User: The target is the copper-sensing transcriptional repressor CsoR from Bacillota.

Target sequence: MLNEHEQANIKTRLRKISGQINGIEKMVDEKRYCVDVLQQVMAARSALNQVALIILESHTKSCVVTAIQENRTEESVKELVDVLARFTK

Starting minibinder: SPLSDREVKNIAFAIFANVLVEKVKNYLLEHEEEVEAFSEEEGKELLISLIEEAKAEARRKVIAIVKKYGGSEKVVEEELTRLVKLAKDVLN

In silico complex, binder last:
């Protein structure tokens, strides 16, 4: 669960990304060079990936405590690796 | 009083999990374009290598704790080996 400070940081980052997406739409409307548009799409994707990793890192600290309390550390390791594999393909 | 075997195992788990996530995050932030081009097998090999790196760092950190507060270094090695096996088994 994200605390209030983490939530605010994530929302600020998401607002910036929303602006990036709006800018990409404008570039398409203006028929900008495809490579320039692609570069901006990749930048927005990178920014979203950073948000996902921040969420995962913050969540892991809470999940670890819960797994210890519930004596489910083996299950927790397996779940964590499964999620991480999605980031590496 | 010295750390029990159960406490050592829990510390090893917590540190291993957090170190692993940190290493994956840092690698991806630094090598995003390269990883995006990875095949499924290349992604698995990367994650396996990061699991081994996380084991090594977690070992150093947990052994330092056990030396400071008391506890079994043998249990640290056994538990980290077990956690790494569980982690790798997911990728098969």

Expert: Every structure and outcome here is a computed prediction, with no laboratory measurement behind it.

User: What do the binder swaps Glu32Gln and Glu36Ile do?

Expert: In the binder's second helix, Glu32 hydrogen-bonds to target Ser46, and Glu36 forms a salt bridge with target Arg45. Computed binding holds level, so the starting design remains the parent sequence. Gln32 adds a hydrogen bond to target Gln50, while Ile36 only grazes the surface. Either the bridge matters little or the new bond offsets its loss.

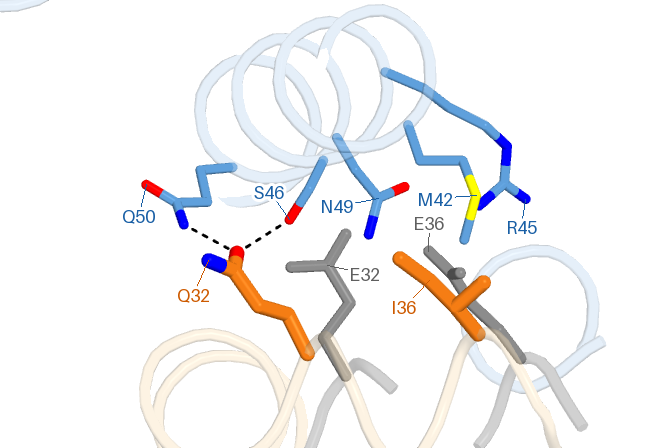
Glu32Gln and Glu36Ile near target Arg45, Ser46 and Gln50, with old side chains gray, new ones orange and target residues blue. Here and below, any dashes link polar atoms that lie close in one sampled model; the description keeps to bonds found in a majority of the models.

User: What about Phe13Met with Leu28Tyr?

Expert: Both lie in the first helix. Phe13 nestles among target Val64, Ala67, Ile68, Thr73, Ser76 and Val77, and Leu28 meets target Leu53 and Phe87. The modelled interaction gets weaker. Met13 retains only Thr73 and Val77, while Tyr28 trades Leu53 for a hydrogen bond to target Asn49. Lost hydrophobic packing at either site could be responsible.

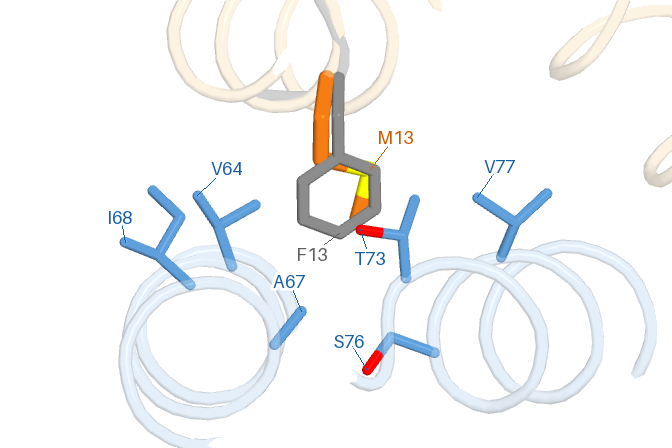
Phe13Met beside target Val64, Ile68, Thr73 and Val77.

User: And Leu83Phe with Leu86Glu?

Expert: In the fourth helix, Leu83 brushes target Val77 and Leu86 rests against target Glu74. This variant is a poorer predicted binder. Phe83 makes fuller contact with Val77, but Glu86 puts a negative charge beside Glu74, and repulsion may outweigh the added packing.

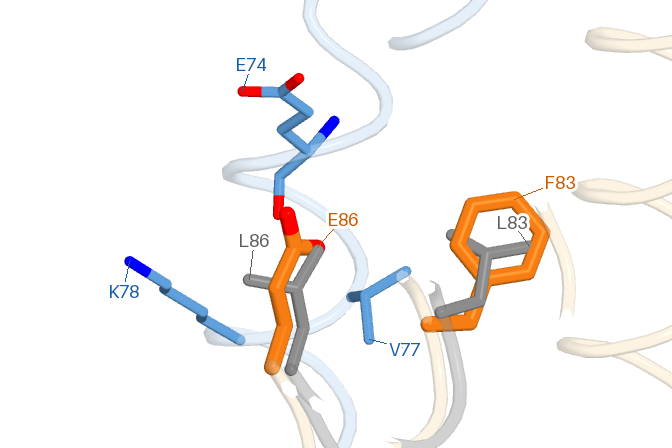
Leu83Phe and Leu86Glu near target Glu74, Val77 and Lys78.

User: How do Leu47Ile and Leu91Ala fare?

Expert: Leu47, in the third helix, touches target Leu84 and Ala85, while Leu91, near the binder's end, touches target Val81. Predicted binding is essentially unchanged, and the parent sequence stays. Ile47 shifts to target Ala85 and Thr88, and Ala91 hardly reaches Val81. Another hydrophobic residue apparently serves at 47, and bulk at 91 seems dispensable.

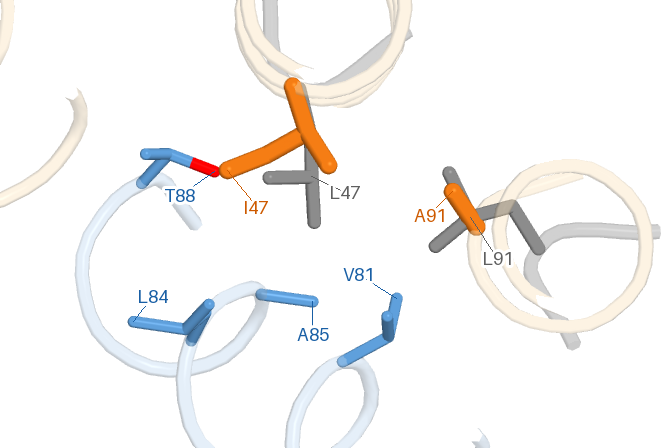
Leu47Ile and Leu91Ala against target Val81, Leu84, Ala85 and Thr88.

User: What happens with Arg6Ser and Val21Leu?

Expert: In the first helix, Arg6 hydrogen-bonds to target Asn71, and Val21 sits among target Leu56, Glu57, Thr60, Leu80 and Leu84. The modelled interaction is about as strong as before, so neither swap is kept. Ser6 makes no lasting contact, suggesting that its bond is optional. Leu21 still covers Leu56, Glu57 and Thr60, which may suffice.

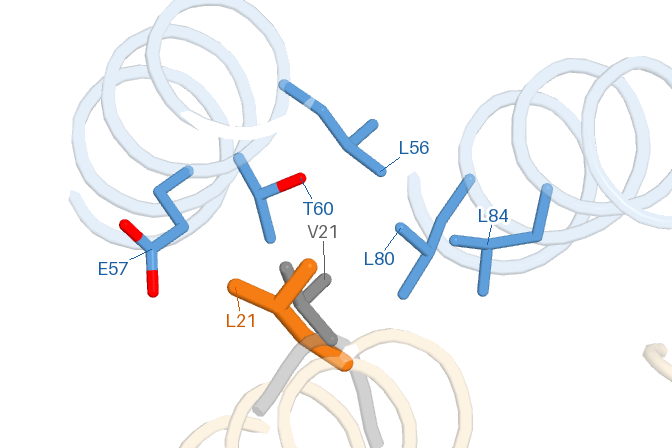
Val21Leu among target Leu56, Glu57, Thr60, Leu80 and Leu84.

User: What comes of Leu29Ile plus Glu32Pro?

Expert: Leu29, late in the first helix, leans on target Leu53, and Glu32 has its hydrogen bond to target Ser46. Computed binding goes up, and this variant becomes the parent sequence. Ile29 now meets target Gln50, while Pro32 only skims the surface. Elsewhere, binder Ala14 gains target Val64 and binder Val24 gains Leu53. Proline restricts the backbone and may help seat the neighboring helix, though the swaps' effects cannot be separated.

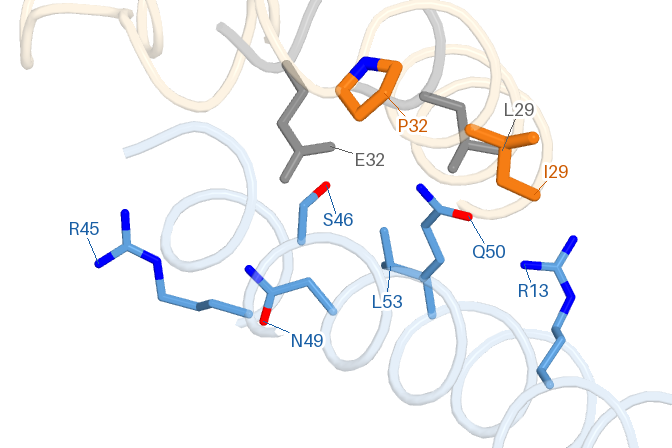
Leu29Ile and Glu32Pro near target Ser46, Gln50 and Leu53.

User: And Asn18Leu with Phe38Asn?

Expert: Asn18, in the first helix, makes glancing contact with target Thr60, Lys61 and Val64. Phe38, in a loop, is similarly loose against target Thr88 and Lys89. The variant is expected to be a stronger binder, and both swaps join the parent sequence. Leu18 settles against Thr60 and Lys61, whose carbon atoms can accommodate a nonpolar neighbor. Asn38 hydrogen-bonds to the Thr88 backbone and touches Lys89, and binder Leu28 gains target Asn49 and Gln50. Either swap could supply the benefit.

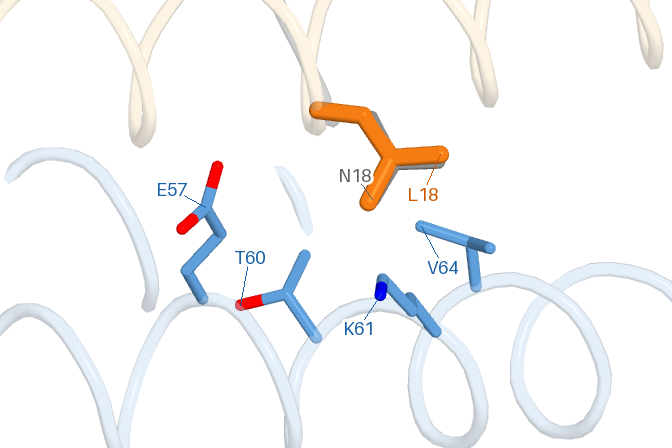
Asn18Leu beside target Thr60, Lys61 and Val64.

User: What do Ala14Leu and Val90Met do?

Expert: Ala14 touches target Val64, and Val90, in the fourth helix, fits against target Lys78, Val81 and Asp82. Computed binding goes down. Leu14 finds no additional partner and Met90 loses Asp82, so the longer side chains may fit these spots less comfortably.

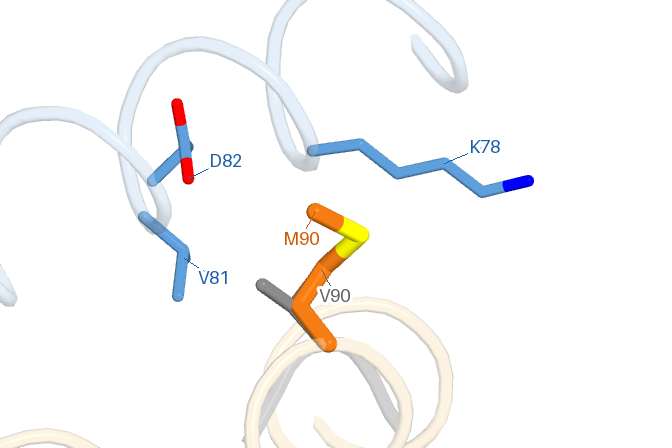
Val90Met near target Lys78, Val81 and Asp82.

User: What about Glu40Asp with Val90Thr?

Expert: Glu40, in the third helix, just reaches target Lys89, and Val90 occupies that same patch. Predicted strength hardly moves, leaving the parent sequence in place. Asp40 forms a salt bridge with Lys89. Thr90 loses target Asp82 just as methionine does, so that contact alone probably isn't decisive. Threonine's valine-like shape may be what counts.

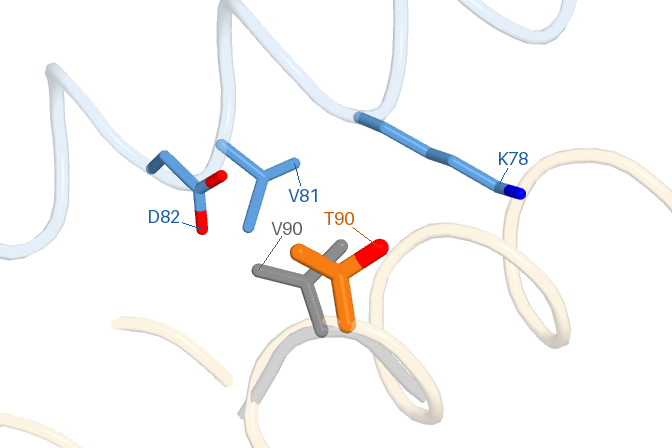
Val90Thr beside target Lys78, Val81 and Asp82.

User: How does Leu20Lys with Leu47Lys turn out?

Expert: Both leucines touch target Leu84, and Leu47 now also meets target Ala85 and Thr88. The modelled interaction gets much weaker. The binder cannot be placed reliably, so its new contacts are unknown. Burying charges in this hydrophobic region is probably costly, and might also disturb the binder's fold.

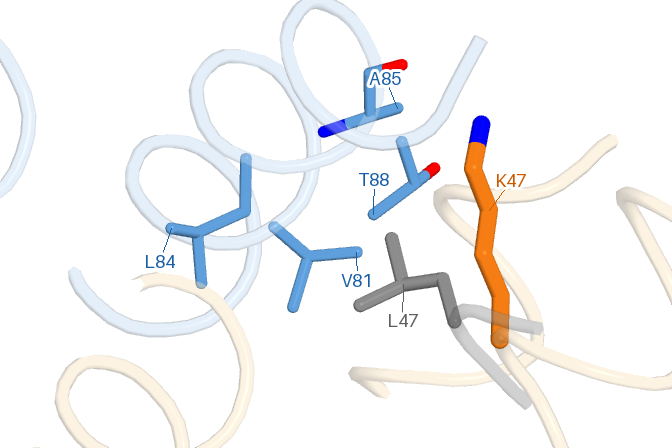
Leu47Lys, overlaid on the parent sequence's pose, near target Leu84, Ala85 and Thr88.

User: And Glu36Gln with Glu40Ser?

Expert: Glu36 pairs with target Arg45 and touches target Ser46, while Glu40 lies at the fringe of target Lys89. The variant is neither a better nor a poorer predicted binder, and is set aside. Gln36 exchanges the salt bridge for a hydrogen bond to the backbone of target Met42, and Ser40 has no consistent partner. Neither charge appears essential.

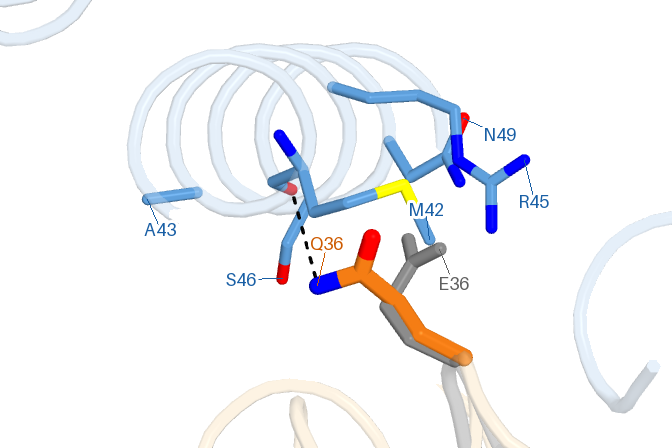
Glu36Gln near target Met42, Arg45 and Ser46.

User: What follows from Phe16Val and Val90Gly?

Expert: Phe16, in the first helix, grazes target Val77, and Val90 contacts target Lys78, Val81 and Asp82. This variant is expected to be a weaker binder. Neither replacement holds on to the target. Glycine removes the side chain and favors helices poorly, though shrinking Phe16 could also loosen the binder's core.

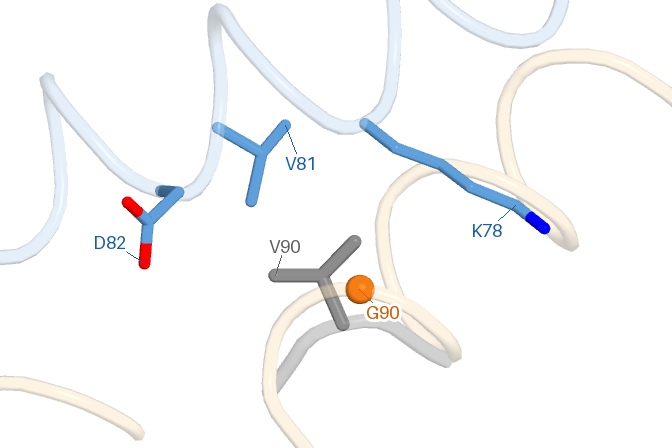
Val90Gly opposite target Lys78, Val81 and Asp82.

User: What about Val21Ala and Leu86Ile?

Expert: Val21 reaches target Leu56, Leu80 and Leu84 as well as Glu57 and Thr60, while Leu86 touches target Glu74. Computed binding falls. Ile86 adds target Val77 and Lys78, but Ala21 loses all those leucines. The tolerated Leu21 retains Leu56, so alanine may simply be too small here.

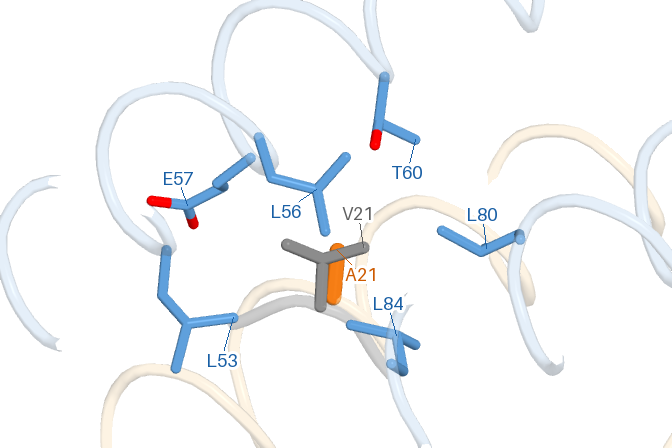
Val21Ala among target Leu56, Glu57, Thr60, Leu80 and Leu84.

User: And Leu18Ile with Val24Phe?

Expert: Leu18 lies against target Thr60 and Lys61, and Val24, further along the helix, against target Leu53 and Leu84. The result is a far poorer predicted binder. Ile18 loses Thr60. Phe24 adds target Phe87 and Thr88, yet binder Leu28 loses target Asn49 and Gln50, and binder Val35 loses Thr88. The ring may wedge neighboring contacts apart.

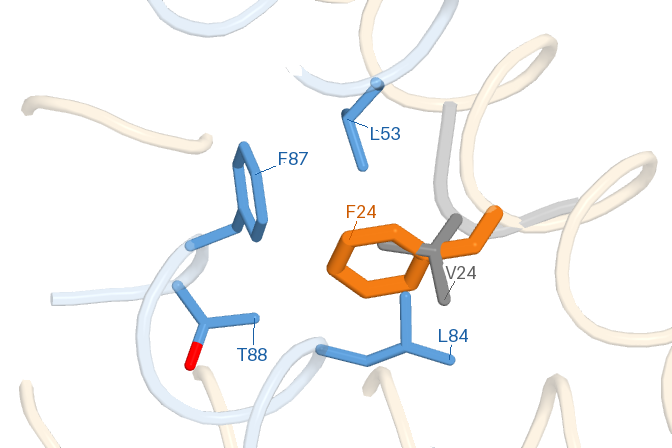
Val24Phe beside target Leu53, Leu84, Phe87 and Thr88.

User: How do Asn38Gln and Val90Phe do?

Expert: Asn38 bonds to the backbone of target Thr88 and touches target Lys89, while Val90 sits against target Lys78, Val81 and Asp82. Computed binding drops sharply. Gln38 keeps the bond but loses Lys89, Phe90 keeps valine's partners, and binder Leu28 slips from target Asn49 and Gln50. Extra bulk may shift the binder, but the contacts don't fully explain so large a drop.

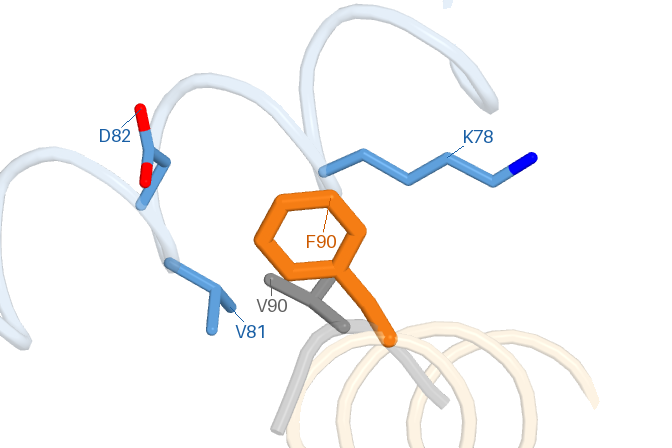
Val90Phe against target Lys78, Val81 and Asp82.

User: What do Phe13Leu and Leu86Ala do?

Expert: Phe13 fills the pocket running from target Val64 to Val77, and Leu86 rests on target Glu74. The modelled interaction becomes far weaker. Ala86 keeps Glu74 and adds target Lys78, but Leu13 retains only target Thr73. As with methionine, losing the broad aromatic ring is a plausible cause, although neither swap is tested alone.

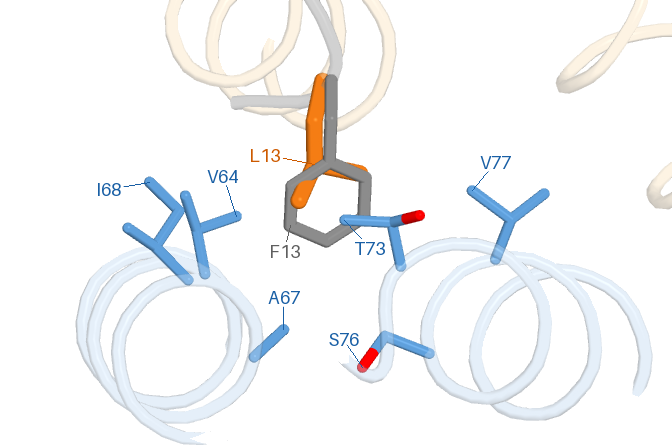
Phe13Leu beside target Val64, Ile68, Thr73 and Val77.

User: Which design is best overall, and what does this target want?

Expert: The best predicted binder carries Asn18Leu, Leu29Ile, Glu32Pro and Phe38Asn, and its interface is modelled with confidence.

Final sequence: SPLSDREVKNIAFAIFALVLVEKVKNYLIEHPEEVEANSEEEGKELLISLIEEAKAEARRKVIAIVKKYGGSEKVVEEELTRLVKLAKDVLN

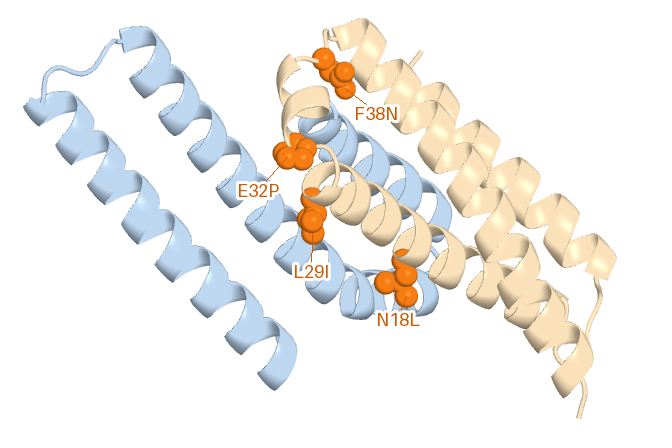
The whole final complex, with the target pale blue, the binder pale orange and side chains that differ from the start as orange spheres.

The predictions favor a largely hydrophobic interface carried by the binder's first helix, though paired swaps leave individual contributions uncertain. They favor phenylalanine at binder position 13 for the pocket around target Val64 and Val77, valine or leucine at 21 by target Leu56, and compact valine at 24. Target Leu84 and its neighbors suit nonpolar residues at binder positions 20 and 47, and binder position 90 suits valine or threonine.

The gains come with binder Ile29 and Pro32 together, then Leu18 against target Thr60 and Lys61 together with Asn38 at the target's Thr88 backbone. Charges at binder positions 6, 36 and 40 look replaceable. The predictions argue against lysines near target Leu84, an acid beside target Glu74, smaller side chains at binder positions 13, 21 or 90, and bulky ones at 24 or 90.